Designing a minibinder against PreQ(1) synthase

The target, PreQ(1) synthase from Chloroflexota: MLRCYDPSALSRCDAMIQADIKTIPNAKSLRTYTVTLTYPAFRCRYEMEPEKTNFAVMTITYAPNEVIFDFPSFMAYLRSFEDTPISLESAANRVLDDMFERLRPIWARVHVRTEREHGVVIEIAAEHGQPVR

The 63-residue starting binder: QREPTAEDLEFFKDIFRAHFGDDFPENFPNFDPDFYVTFELYGDDDDDVILELYPPYFEEYFQ

A model of the two together, with the target as the first chain:
Amino acid sequence: MLRCYDPSALSRCDAMIQADIKTIPNAKSLRTYTVTLTYPAFRCRYEMEPEKTNFAVMTITYAPNEVIFDFPSFMAYLRSFEDTPISLESAANRVLDDMFERLRPIWARVHVRTEREHGVVIEIAAEHGQPVR
Amino acid sequence: QREPTAEDLEFFKDIFRAHFGDDFPENFPNFDPDFYVTFELYGDDDDDVILELYPPYFEEYFQ
């Protein structure tokens, strides 16, 4: 297993998240709408214990501007996190940042929910742009 | 929130096909069936239309 404390290995670990998100022109750009994806099987690795998988429900909403994403490439991008040591907070912010870099949406939100021991629920939300409502 | 018209359903069908492709699911060997999709079309004064769908059954939503 590749360990990410090696400087050269850390560069390769970051590259695994850099999956190319393909874009398509938004043919409906004159209408205001949002698209929400609910992915109940989001996975990444614990930073301090990268052999362990961290599971969460990730819900992504965006209001398209000039372009929309190609869903097959976006799903591949989300699945690329499964071998990446990263906190859920950082994963949510990374997805939001990558969406803004590639899509330039009017607005987007990434929500992550995970249940821990004894029924404790942890929720994280990252959001940017001008909300459509 | 209002009920979708035929025009609204055609709009949702168009944005679904734009995101997933015309050959869905055959063009999508990595498809994760756990994804759910919600489209929300915004209008004036609570004239919003919402469609939530499970992509493998998308045809049934537009019949």

The binder's strand pairs with the target backbone along T34, T36 and T38. Its helix lies against target K28, R31, Y33 and I68 and reaches F71, while its connecting loop covers target Y39, F71 and M75. Every structure, gain, loss and neutral result here is calculated, not measured. Each variant is built on the best design so far, called the reference, and its mutations are kept only if it does better.

What does L to I at position 41 do?

Prediction: It is strongly disfavored by the calculation. Either strand residue touches target R31, but binder F28 loses target F71 and M75, and binder D32 stops packing against target Y39. The unchanged local contact does not explain the drop.

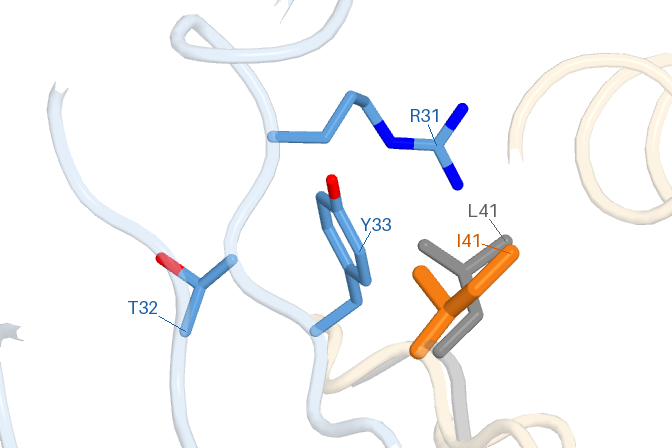
L (gray) to I (orange) at position 41, with target R31, T32 and Y33 in blue. Throughout, dashed lines are the polar contacts of just the one model drawn; some don't hold up in repeat predictions, and the text doesn't count them.

How does F to I at position 35 fare?

Prediction: It outperforms the start in silico and becomes the reference. This loop residue keeps target Y39, F71 and M75 and trades L78 for L37, which binder V37 releases. A compact, branched side chain may fit this hydrophobic patch better.

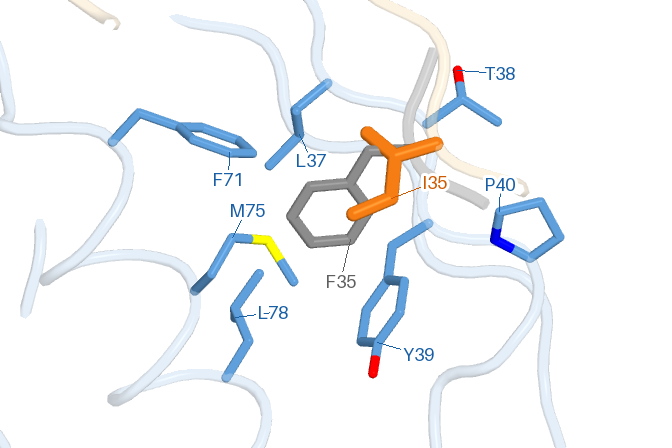
F to I at position 35, among target L37, Y39, F71, M75 and L78.

What about D to E at position 14, H to F at 19, D to P at 32 and I to F at 35 together?

Prediction: Binding is expected to be much weaker. In the helix, E14 lacks the salt bridge to target K28, and F19 gains target V35 but cannot hydrogen-bond to Y62. Binder P32 meets target M75 as binder F28 disengages. No single mutation can be blamed.

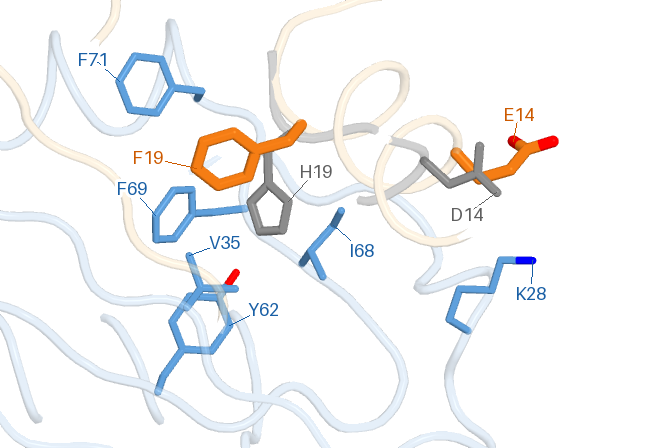
H to F at position 19 and D to E at 14, with target K28, Y62 and F71.

What follows from F to D at position 39?

Prediction: The variant underperforms badly in silico, and no reliable bound arrangement emerges. The original strand residue rests on target V35, a nonpolar neighbor that probably cannot compensate a carboxylate for lost water.

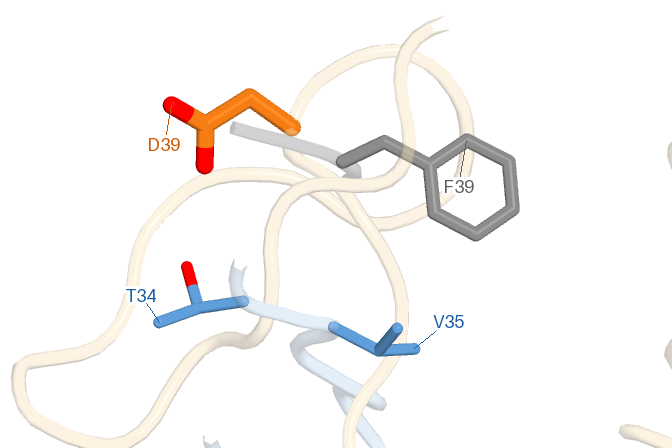
F to D at position 39, overlaid on the reference pose beside target T34 and V35.

Does Y to E at position 36 matter?

Prediction: The calculation is essentially indifferent, so tyrosine stays. Both residues hydrogen-bond to target T38 through the backbone, which may explain the tolerance, although binder D34 loses target P40.

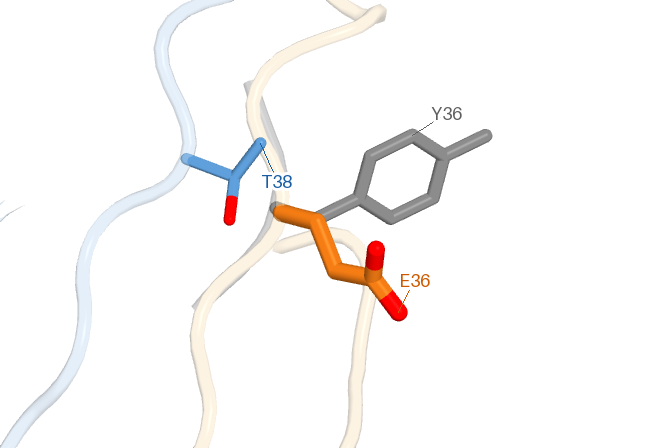
Y to E at position 36, opposite target T38.

What happens with F to Y at position 20?

Prediction: It is predicted to bind far more weakly. This helix residue keeps target F71 and adds P72, while binder F28 loses both and binder I15 loses target K28. Despite new contacts elsewhere, the added hydroxyl may unsettle the aromatic cluster.

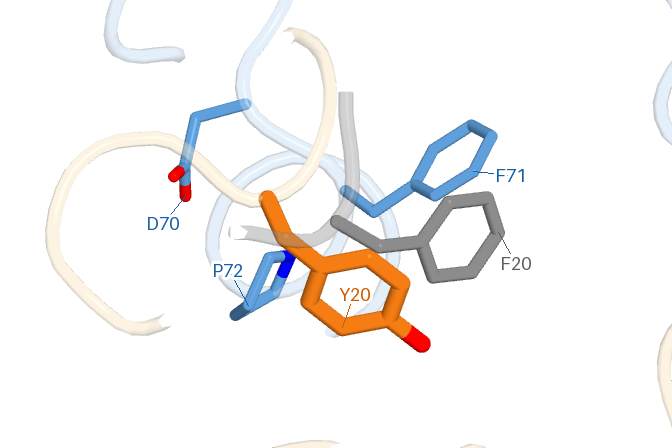
F to Y at position 20, near target D70, F71 and P72.

And I to M at position 15?

Prediction: The calculation heavily disfavors it. Methionine retains target K28 and Y33 and extends from the helix to I68, yet binder F28 leaves target F71, P72 and M75. The longer chain may shift how the binder sits.

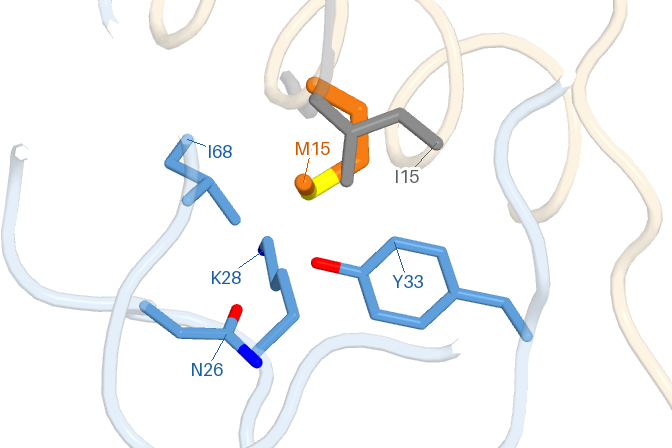
I to M at position 15, with target K28, Y33 and I68.

How does D to F at position 32 compare?

Prediction: It falls far below the reference in silico. The loop aspartate only grazes target Y39 and A41. Phenylalanine settles on target M75 while binder F28 loses M75 and P72, suggesting that the two rings compete for one surface.

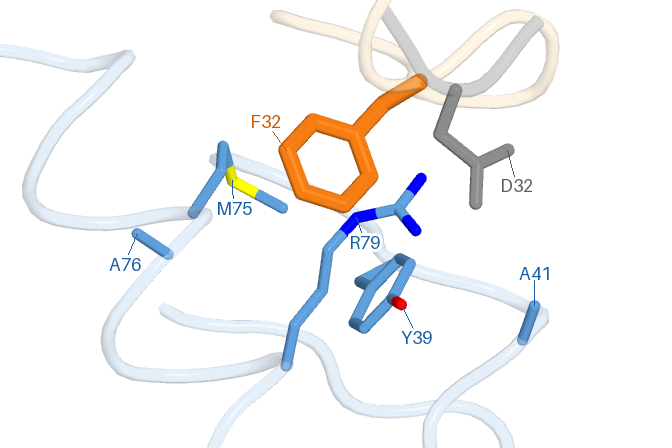
D to F at position 32, near target Y39, A41 and M75.

What does V to N at position 37 bring?

Prediction: Much weaker binding is predicted, with no dependable placement on the target. Valine only brushes target V35, T36 and L37, so contacts explain little. Its preference for strands, which asparagine lacks, may support the pairing.

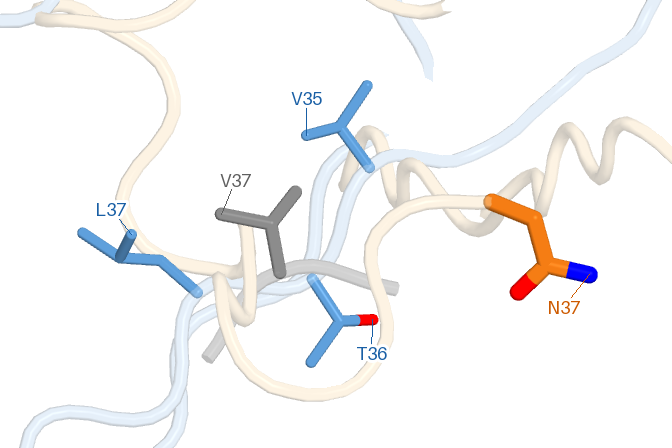
V to N at position 37, superposed on the reference pose along target V35, T36 and L37.

What if F to I at position 11, I to T at 15, F to K at 31 and Y to F at 36 are combined?

Prediction: The set is sharply disfavored by the calculation. In the helix, I11 loses target Y33 and T15 loses target K28. In the loop, K31 gives up target F71. Binder F36 adds packing on target T38, apparently too little to offset the thinner hydrophobic cover.

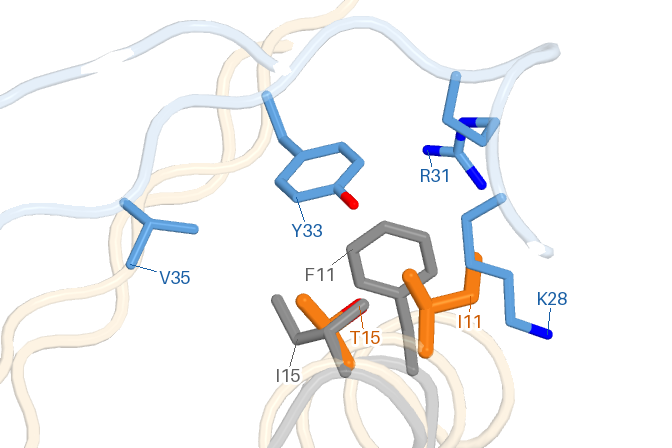
F to I at position 11 and I to T at 15, facing target K28, R31 and Y33.

What about F to L at position 11 alone?

Prediction: It underperforms by a wide margin in silico. Leucine keeps target K28 and R31 but misses Y33, and binder F28 loses target P72 and M75. Ring-to-ring packing with target Y33 seems to supply something leucine cannot.

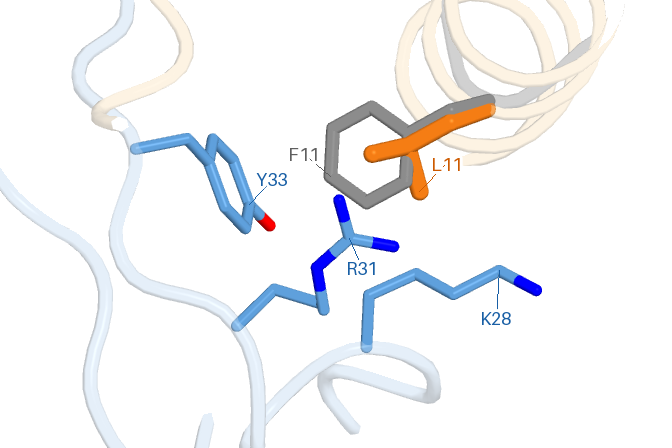
F to L at position 11, beside target K28, R31 and Y33.

How does D to P at position 32 do by itself?

Prediction: It is predicted to bind more tightly and joins the reference. Aspartate skims target Y39 and A41, and proline has no lasting target contact here, so direct interactions do not explain the gain. Proline may stiffen the loop in a useful shape, a benefit perhaps masked in the earlier combination.

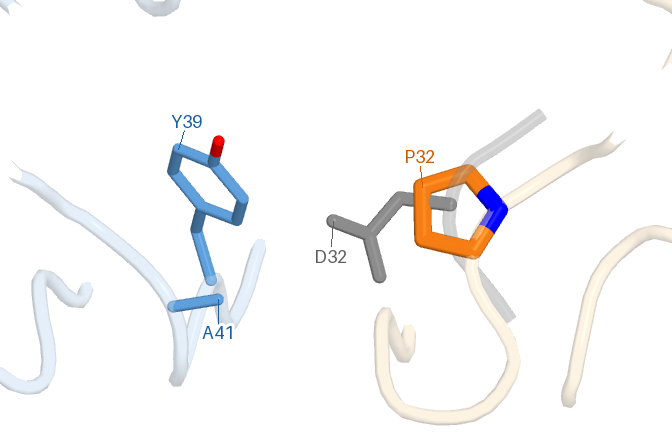
D to P at position 32, near target Y39 and A41.

What comes of F to L at position 20, D to Q at 34, E to D at 40 and L to F at 41?

Prediction: Computed binding is far weaker. Binder L20 scarcely reaches target F71, and binder F28 loses its packing. Positions 34 and 40 keep their contacts, and F41 adds target Y33. Erosion of the aromatic cluster is a plausible cause, though it is not isolated.

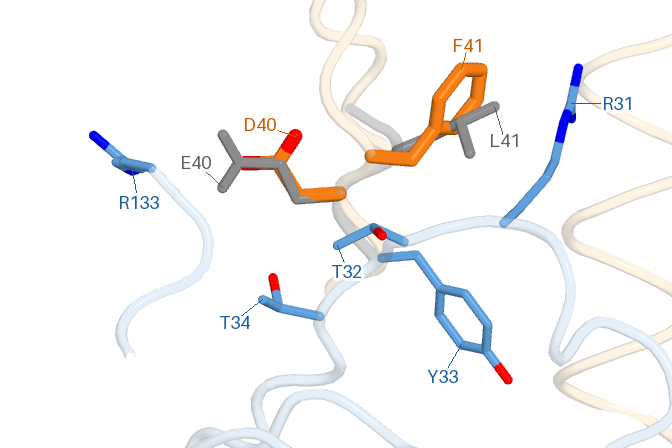
L to F at position 41 and E to D at 40, with target R31, Y33 and T34.

What comes of D to E at position 14, I to L at 15, D to G at 34 and E to R at 40?

Prediction: The calculation favors this variant, and all four mutations enter the reference. Binder E14 preserves the salt bridge to target K28, and L15 still packs against target K28 and Y33. Binder G34 largely releases target P40. Binder R40 keeps its backbone bond to target T34 but brings a like charge near R133. These contacts offer no clear reason for the gain, and credit cannot be divided.

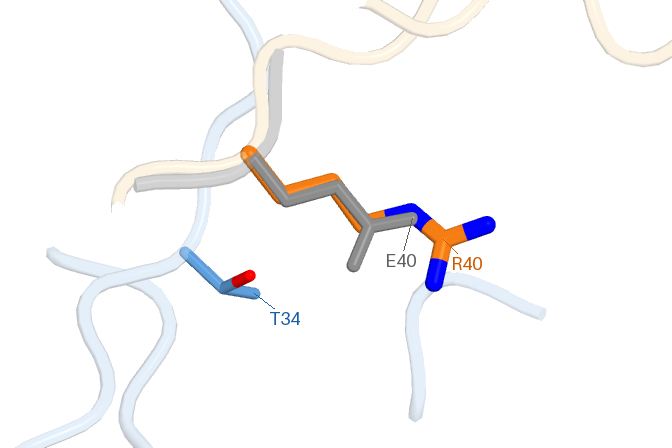
E to R at position 40, opposite target T34.

How do F to Y at position 11, L to S at 15, I to V at 35 and F to W at 39 fare together?

Prediction: They greatly underperform in silico. Binder Y11 holds only target R31, S15 loses target K28, V35 loses target M75, and W39 moves from target V35 to Y33. Binder E14 also loses its salt bridge, while binder D8 forms one with target R31. Several packing losses probably add up.

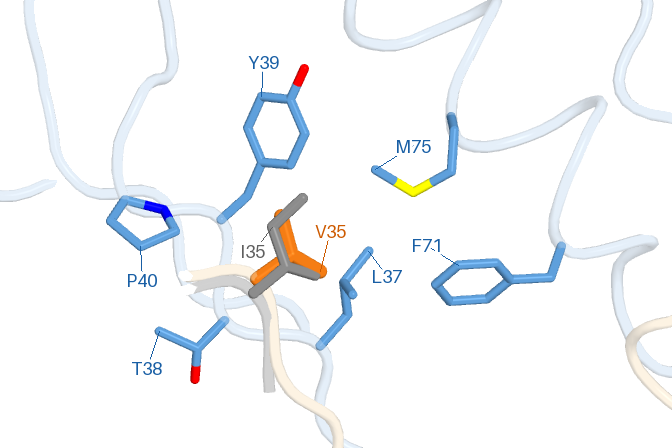
I to V at position 35, among target Y39, F71 and M75.

What is the effect of A to P at position 18, N to E at 27, P to E at 33 and G to Q at 34?

Prediction: The variant is modelled to bind much more weakly. Binder E33 gains target A41, but binder H19 loses its hydrogen bonds to target Y62 and F71 and its packing on F69. The neighboring proline may distort the helix, though the loop mutations could contribute.

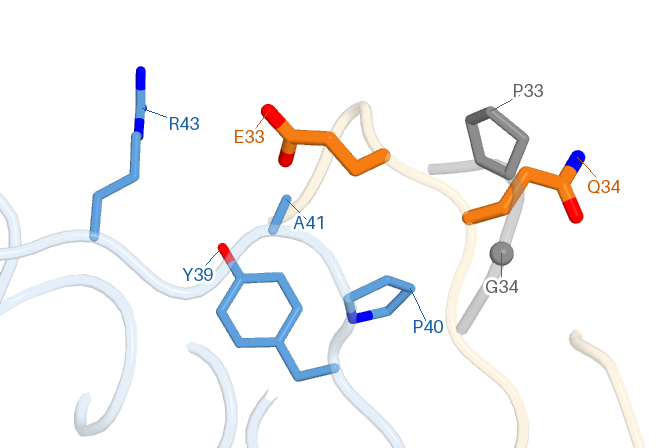
G to Q at position 34 and P to E at 33, near target P40 and A41.

And F to Y at position 20, G to R at 34, F to L at 39 and L to F at 41?

Prediction: This combination is strongly disfavored by the calculation, and its position on the target is uncertain. It alters the residues resting on target F71, V35 and R31. Tyrosine at 20 is a suspect, given its result alone in an earlier reference.

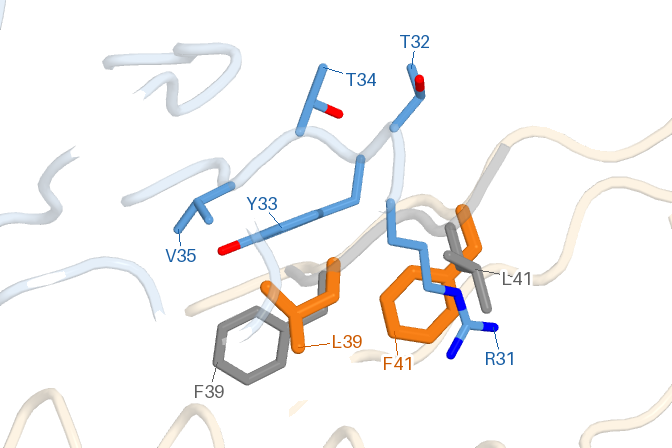
L to F at position 41 and F to L at 39, overlaid on the reference pose by target R31, Y33 and V35.

The best design overall carries D to E at position 14, I to L at 15, D to P at 32, D to G at 34, F to I at 35 and E to R at 40. It far outperforms the start in silico, and its interface is modelled with confidence.

Its sequence: QREPTAEDLEFFKELFRAHFGDDFPENFPNFPPGIYVTFRLYGDDDDDVILELYPPYFEEYFQ

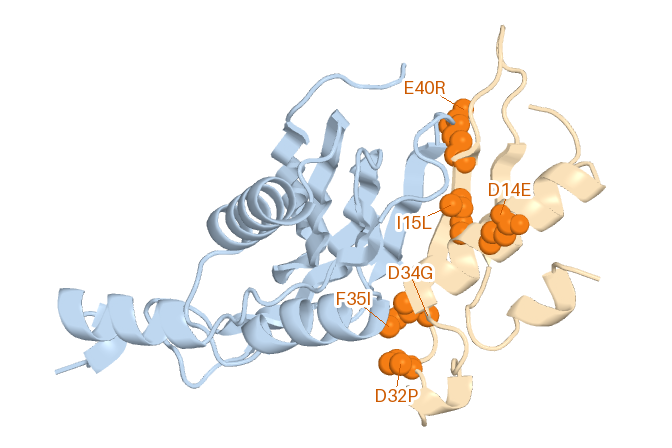
The final complex, with the target pale blue, the binder pale orange and side chains that differ from the start as orange spheres.

What does this target want from a binder?

The predictions favor backbone pairing from binder positions 36, 38, 40 and 42 to target T38, T36, T34 and T32. Position 36 tolerates glutamate, whereas the intervening positions do best with the nonpolar V37, F39 and L41. Just beyond the strand, binder Y42, G43 and D48 engage target R133, though no variant tests them.

In the helix, the favored arrangement has F11 and an aliphatic residue at 15 against target K28 and Y33, an acidic residue at 14 paired with K28, and H19 hydrogen-bonded to target Y62 and F71. Binder F20, F28 and F31 surround target F71. The loop benefits from proline at 32 and from isoleucine at 35, against target Y39 and M75.

The calculations argue against polar residues at 37 and 39, phenylalanine at 32, and possibly proline beside H19. Even conservative swaps, such as leucine at 11, methionine at 15, tyrosine at 20 or isoleucine at 41, carry large predicted costs. Each coincides with binder F28 losing contacts, so a mutation is best judged by what happens across the whole interface.